# Minibinder variants against an Actinomadura craniellae protein

The target is a nucleotidyltransferase domain-containing protein from Actinomadura craniellae.

Target sequence: MKKSERSFPVEHRRMIEAEFTAMVPEIFGDRLGFAFVFGGFGKGYGGWNHDIDMFVAVDLLPTDDGARFISWYFDLHRRLGLPPDHDYPGELVALDDLDRRLALLESRRIRGVIETQYEYEAILWADALIERKLGVVRGPAITQDGFEHVLERAARLGARWRTEIRAIRSESPEELDRLDLRRLFKGHVRYLKGPGI

Starting binder sequence: MSEAERRLIRRMQRYARRALLNAMGEPSEEIIRELDERVEEEVKEAVREAGGEPVDLDELVIRILRLAQEFIAELKRRLA

A model of the two together, with the target as the first chain:
């Protein structure tokens, strides 16, 4: 039986949460805004074929802290026998860039053209902020109210996007293909795959 | 230069570009070219250091992250 066909141990899931919530604050210290695990492990179905999707927002990202974080990311995967993502080893973001991306998304319509990778990545960040999470931590660089406000902004965007996509699907389903929404949301199509998609 | 090395360079260039995008939005073609050239040089150096052995990909990703972050800091100083 291949490893991928065996059930994923509860102890490994506990280790992911415990190490993440301890190490991220230790690595980033006073610069930590917030962090969480999302994706398959955040939603509860992660297993042997999944990487650990990490979202870490920081005030200012010095080179040494980021390198220490990524080194620990790879070490954790190695110790758990999980496949890391060498092309995309987690979302390590600056807090003020997160704010700019959310503001950009708040100012646009879904029928507007998604013309840039920046806009596409902003949608992925909003999606990660909305989905179920594991190991949520808040650090000193953001207040509790500030963190809740970020989550609320993302939730409002998600609800708006879902409403707009459902309307397009109902009224003009071929437009979804012309808007290329399936290609642009392919890896993160949670808004499109909910009830009604 | 081997096809495997060329593929590794492109892979690390994509990673570095993503880091740049996450920090500064959509960069100009000139800025992308600058970053691509630095990443290519760094990957070539890492391959040379490996001396015919496979490159440690974990360590290479960390090297490229450092390079990208230093490049981003440099760009922010230019634009200030």

All structures and binding effects are computed rather than measured, and may be mistaken.

## 1. Glu26Asp

Glu26Asp shortens a binder loop residue that grazes target Thr116, Gln117 and Tyr118. The mutation is predicted to be tolerated, scoring level with the starting design, which remains the incumbent. Aspartate only brushes Tyr118. Although a few contacts form elsewhere, this peripheral side chain probably contributes little.

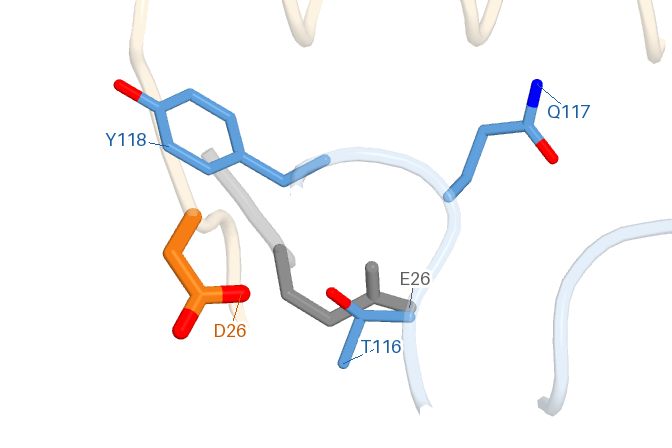
Glu26Asp beside target Thr116, Gln117 and Tyr118, with the old side chain gray, the new one orange and target residues blue. Throughout, dashed lines are the polar contacts of just the one model drawn; the discussion ignores those that don't recur across predictions.

## 2. Gly25Asn

Gly25Asn adds a side chain in the same loop, where glycine lies just within reach of target Tyr118. The variant scores far below the incumbent. Asparagine packs against Tyr118, so the cost may lie in crowding or in a backbone shape that suits glycine.

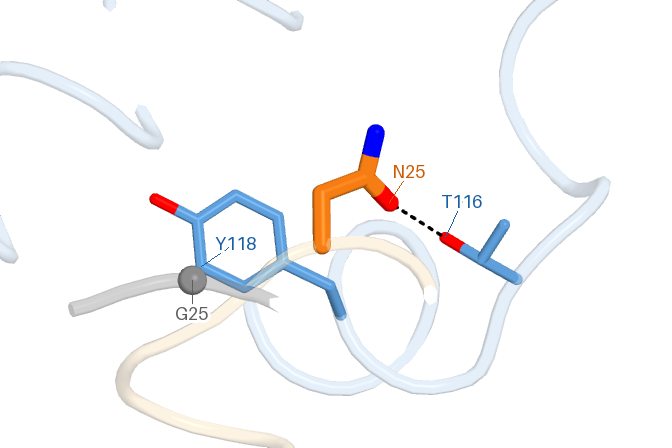
Gly25Asn with target Thr116 and Tyr118.

## 3. Val61Gln

Val61, on binder helix 3, rests against target Phe74 and His86. The predicted effect of Val61Gln is strongly negative. Glutamine keeps both contacts and hydrogen-bonds to the His86 backbone, but this probably fails to repay burying a polar amide against aromatic rings.

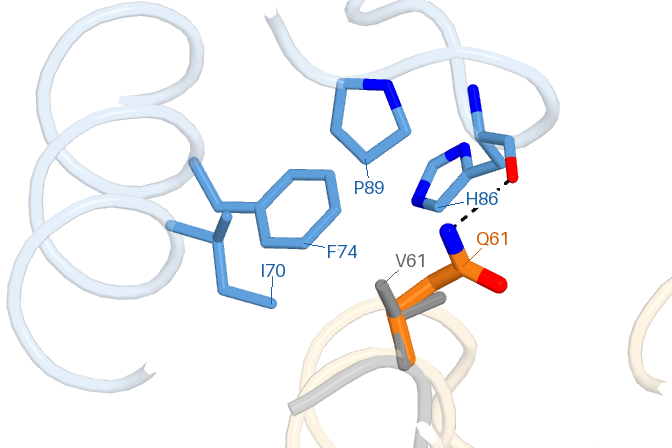
Val61Gln with target Ile70, Phe74, His86 and Pro89.

## 4. Gln69Arg

Gln69Arg introduces a charge on helix 3, where glutamine contacts target Leu61 and Thr63. The variant is predicted to bind much more weakly. Arginine retains only Thr63 and finds no acidic partner, suggesting that this largely nonpolar patch accommodates its charge poorly.

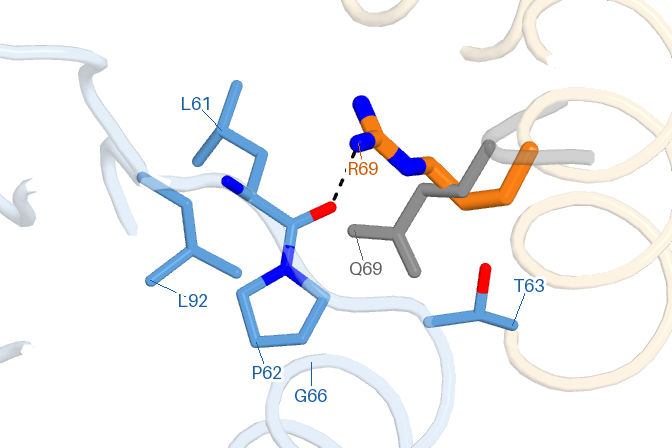
Gln69Arg with target Leu61, Pro62, Thr63, Gly66 and Leu92.

## 5. Asp58Val

Asp58, also on helix 3, packs against target Phe74, forms a salt bridge with Arg78 and hydrogen-bonds to His86. Asp58Val is predicted to be damaging. Valine keeps only the Phe74 contact. Losing both polar interactions is the likely cause, though contacts also rearrange elsewhere.

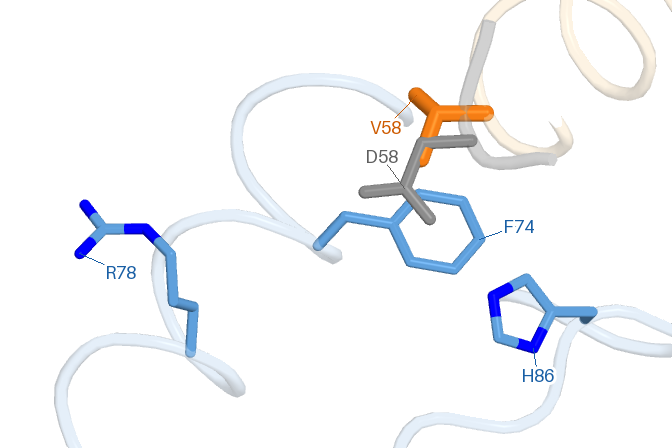
Asp58Val with target Phe74, Arg78 and His86.

## 6. Ala23Arg

Ala23Arg enlarges a helix 1 residue that makes only glancing contact with target Asp97. It scores far below the incumbent. Arginine reaches target Leu61, packing against it and hydrogen-bonding to its backbone. These gains do not explain the result, though the site may be too confined for a long, charged residue.

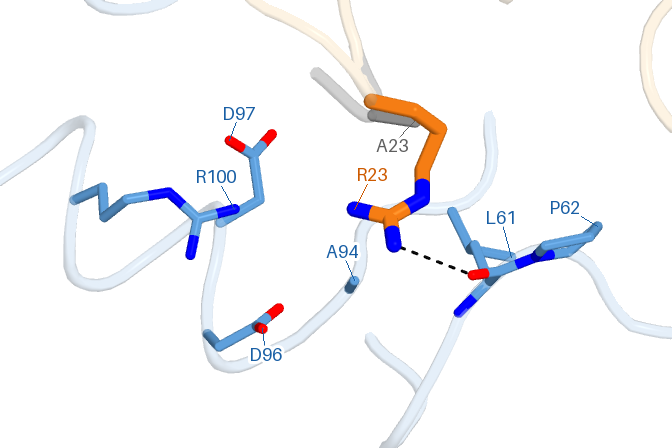
Ala23Arg near target Leu61, Pro62, Asp96, Asp97 and Arg100.

## 7. Gln69Met

Gln69Met replaces the amide beside target Leu61 and Thr63 with a thioether. The variant scores above the incumbent and takes its place. Methionine packs against target Pro62 instead. Given the arginine result, this patch seems to prefer an uncharged, hydrophobic side chain.

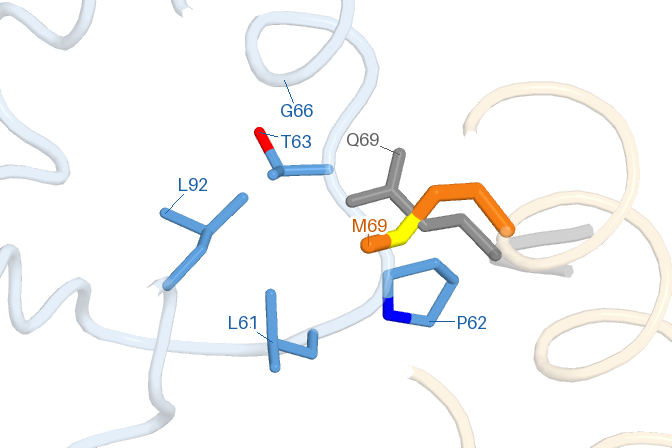
Gln69Met with target Leu61, Pro62, Thr63, Gly66 and Leu92.

## 8. Leu65Phe

Leu65, one helical turn from binder Met69, contacts target Gly66 and Ile70. Leu65Phe is predicted to be advantageous, and the new incumbent carries both Phe65 and Met69. The ring keeps those contacts and extends to target Leu61, Thr63 and Ala67. It probably fills space over Gly66, which has no side chain, more completely than leucine.

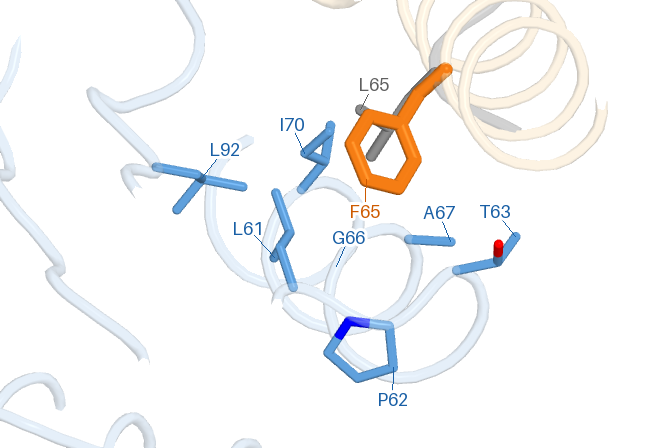
Leu65Phe with target Leu61, Thr63, Gly66, Ala67 and Ile70.

## 9. Arg18Glu

In the incumbent, Arg18 on helix 1 lies against target Tyr88 and forms a salt bridge with Glu121. Arg18Glu reverses its charge, and the predicted effect is negative. Glutamate still contacts Tyr88 but sits close to Glu121, so repulsion probably replaces attraction.

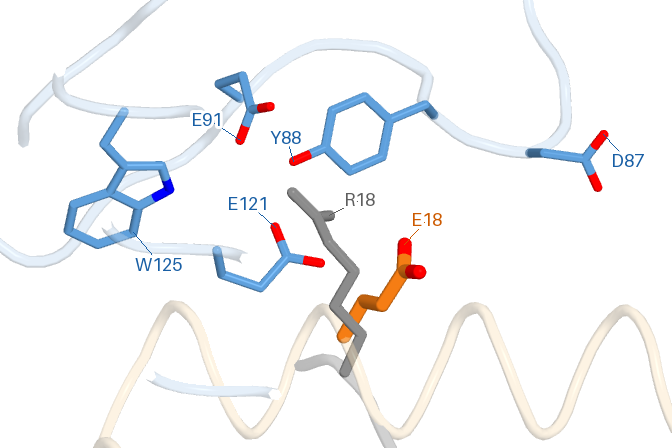
Arg18Glu with target Tyr88, Glu91 and Glu121.

## 10. Ile62Met

Ile62Met removes the branching from a helix 3 residue that contacts target Ile70, Ser71 and Phe74. Binding is predicted to weaken. Methionine stays on Ile70 and Ser71 but leaves Phe74. A flexible, unbranched chain may fit this surface less snugly.

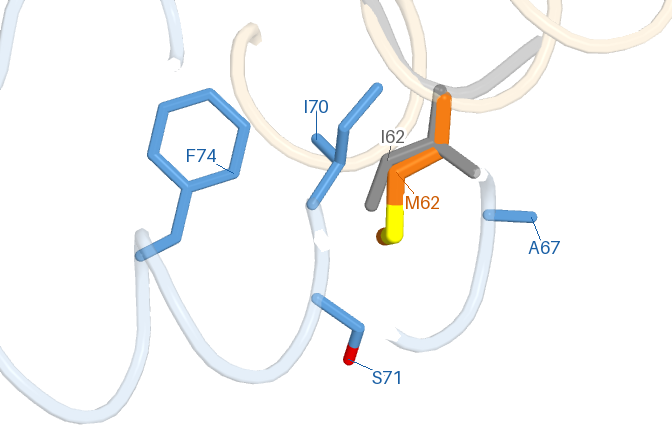
Ile62Met with target Ala67, Ile70, Ser71 and Phe74.

## 11. Arg11Tyr

Arg11, on helix 1, packs against target Asp87 and forms a salt bridge with it. Arg11Tyr scores below the incumbent. Tyrosine contacts target His86 and Asp87 but offers no positive charge. Binder Arg14 pairs with Asp87 instead, apparently without making up the loss.

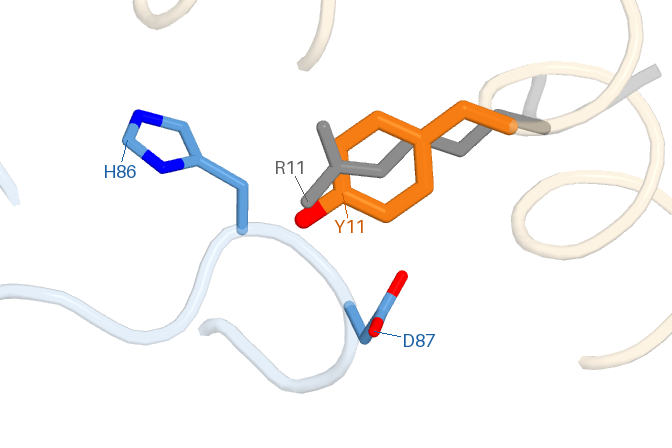
Arg11Tyr with target His86 and Asp87.

## 12. Arg18Lys

Arg18Lys exchanges one basic residue for another beside target Tyr88 and Glu121. The predicted effect is neutral, and the incumbent stands. Lysine packs against both and moves the salt bridge to target Glu91. Positive charge seems to matter more than which glutamate it pairs with.

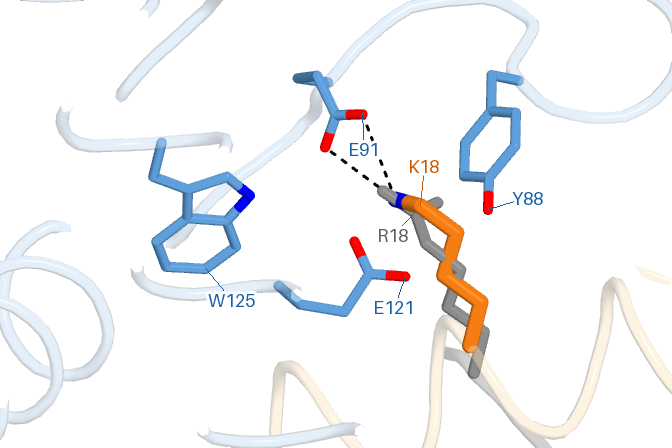
Arg18Lys with target Tyr88, Glu91 and Glu121.

## 13. Ile62Leu

Ile62Leu shifts the branch point of the residue facing target Ile70, Ser71 and Phe74. The mutation is predicted to be tolerated, though it is not carried forward. Leucine, like methionine, leaves Phe74, but it also reaches target Ala67. The Phe74 contact thus appears dispensable here if a branched residue packs well nearby.

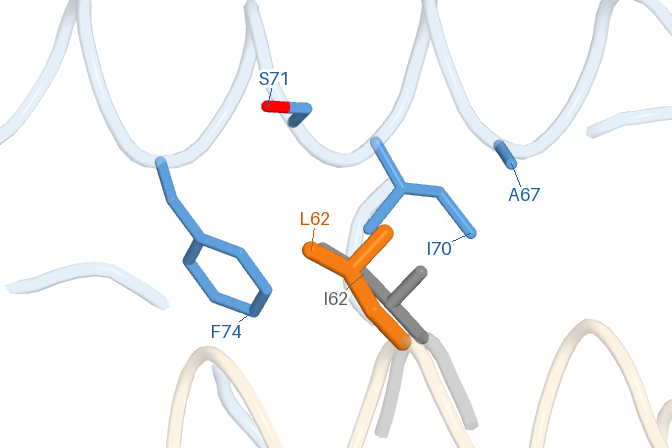
Ile62Leu with target Ala67, Ile70, Ser71 and Phe74.

## 14. Arg18Tyr

Arg18Tyr substitutes a neutral aromatic ring for the arginine that contacts target Tyr88 and pairs with Glu121. The variant is predicted to bind more weakly. Tyrosine packs against Tyr88, Glu91 and Glu121 and hydrogen-bonds to Glu91. Broader contact apparently cannot replace a positive charge in this acidic patch.

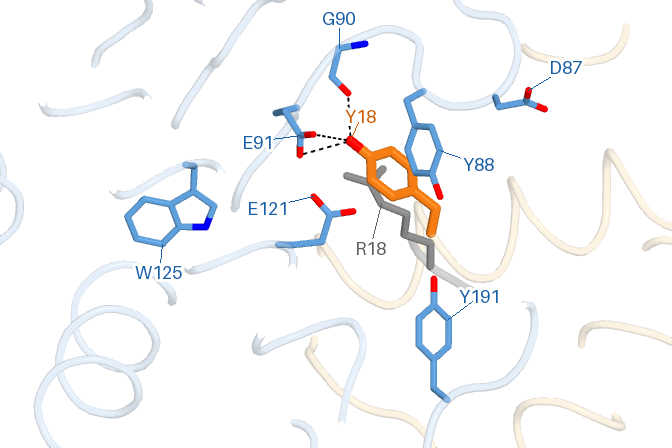
Arg18Tyr with target Tyr88, Glu91, Glu121 and Trp125.

## 15. Phe65Tyr

Phe65Tyr adds a hydroxyl to the ring that covers target Leu61, Thr63, Gly66, Ala67 and Ile70. It scores about level with the incumbent, which is retained. Tyrosine keeps all these contacts except Leu61, suggesting that the ring supplies the benefit and the hydroxyl adds little.

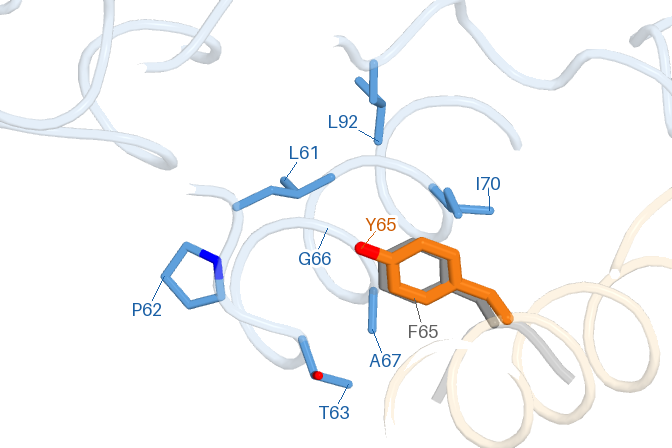
Phe65Tyr with target Leu61, Thr63, Gly66, Ala67 and Ile70.

## 16. Phe65Val

Phe65Val puts a small aliphatic residue in place of the ring spanning target Leu61, Thr63, Gly66, Ala67 and Ile70. It is predicted to be damaging. Valine reaches only Gly66 and Ile70, as leucine did, which supports the inference that this site rewards aromatic bulk.

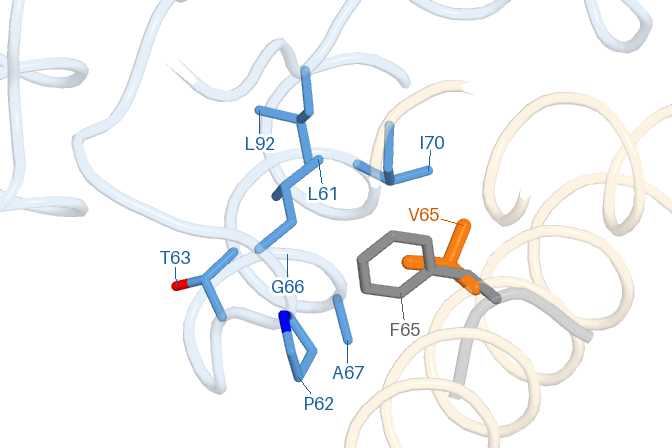
Phe65Val with target Leu61, Thr63, Gly66, Ala67 and Ile70.

## 17. Asn22Leu

Asn22, on helix 1, hydrogen-bonds to target Arg101 and rests against Trp125. Asn22Leu leaves predicted binding essentially unchanged and is not adopted. Leucine keeps the Trp125 contact but loses the hydrogen bond, which either contributes little or is offset by nonpolar packing.

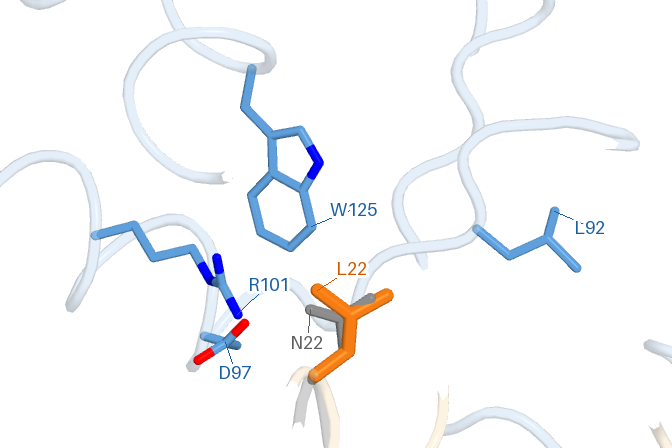
Asn22Leu with target Leu92, Asp97, Arg101 and Trp125.

## Final design and target preferences

The best design carries Gln69Met and Leu65Phe. It scores far above the starting design, and its interface is predicted with confidence.

Final binder sequence: MSEAERRLIRRMQRYARRALLNAMGEPSEEIIRELDERVEEEVKEAVREAGGEPVDLDELVIRIFRLAMEFIAELKRRLA

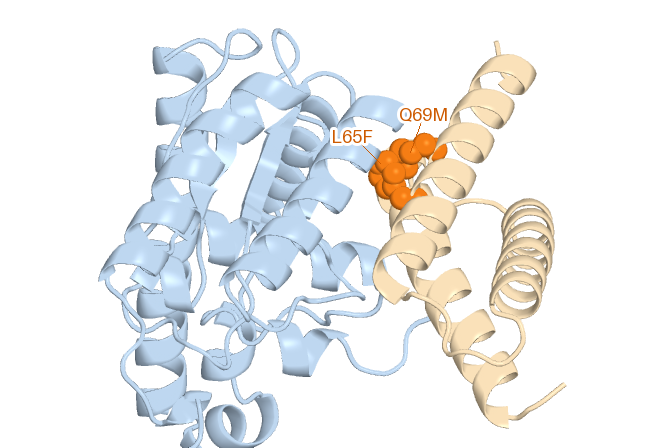
The final complex, with the target pale blue, the binder pale orange and side chains that differ from the start as orange spheres.

The predictions favor hydrophobic packing along binder helix 3. Position 65 prefers an aromatic ring over target Gly66 and Ile70. Position 69 prefers methionine, which rests on target Thr63 in the final model. Isoleucine or leucine suits position 62, and valine suits position 61, against target Phe74 and His86.

Around this surface, the predictions favor complementary charges: aspartate at binder position 58 for target Arg78, arginine at 11 for Asp87, and arginine or lysine at 18 for Glu121 or Glu91. Binder positions 22 and 26 accept the substitutions tried. Binder Tyr15, Leu21, Leu57 and Arg66 also contact the target but remain untested.

The predictions argue against removing those charges, placing glutamine at 61, methionine at 62 or arginine at 69, shrinking residue 65, and enlarging Ala23 or Gly25. An added hydrogen bond does not rescue a side chain that otherwise suits its site poorly.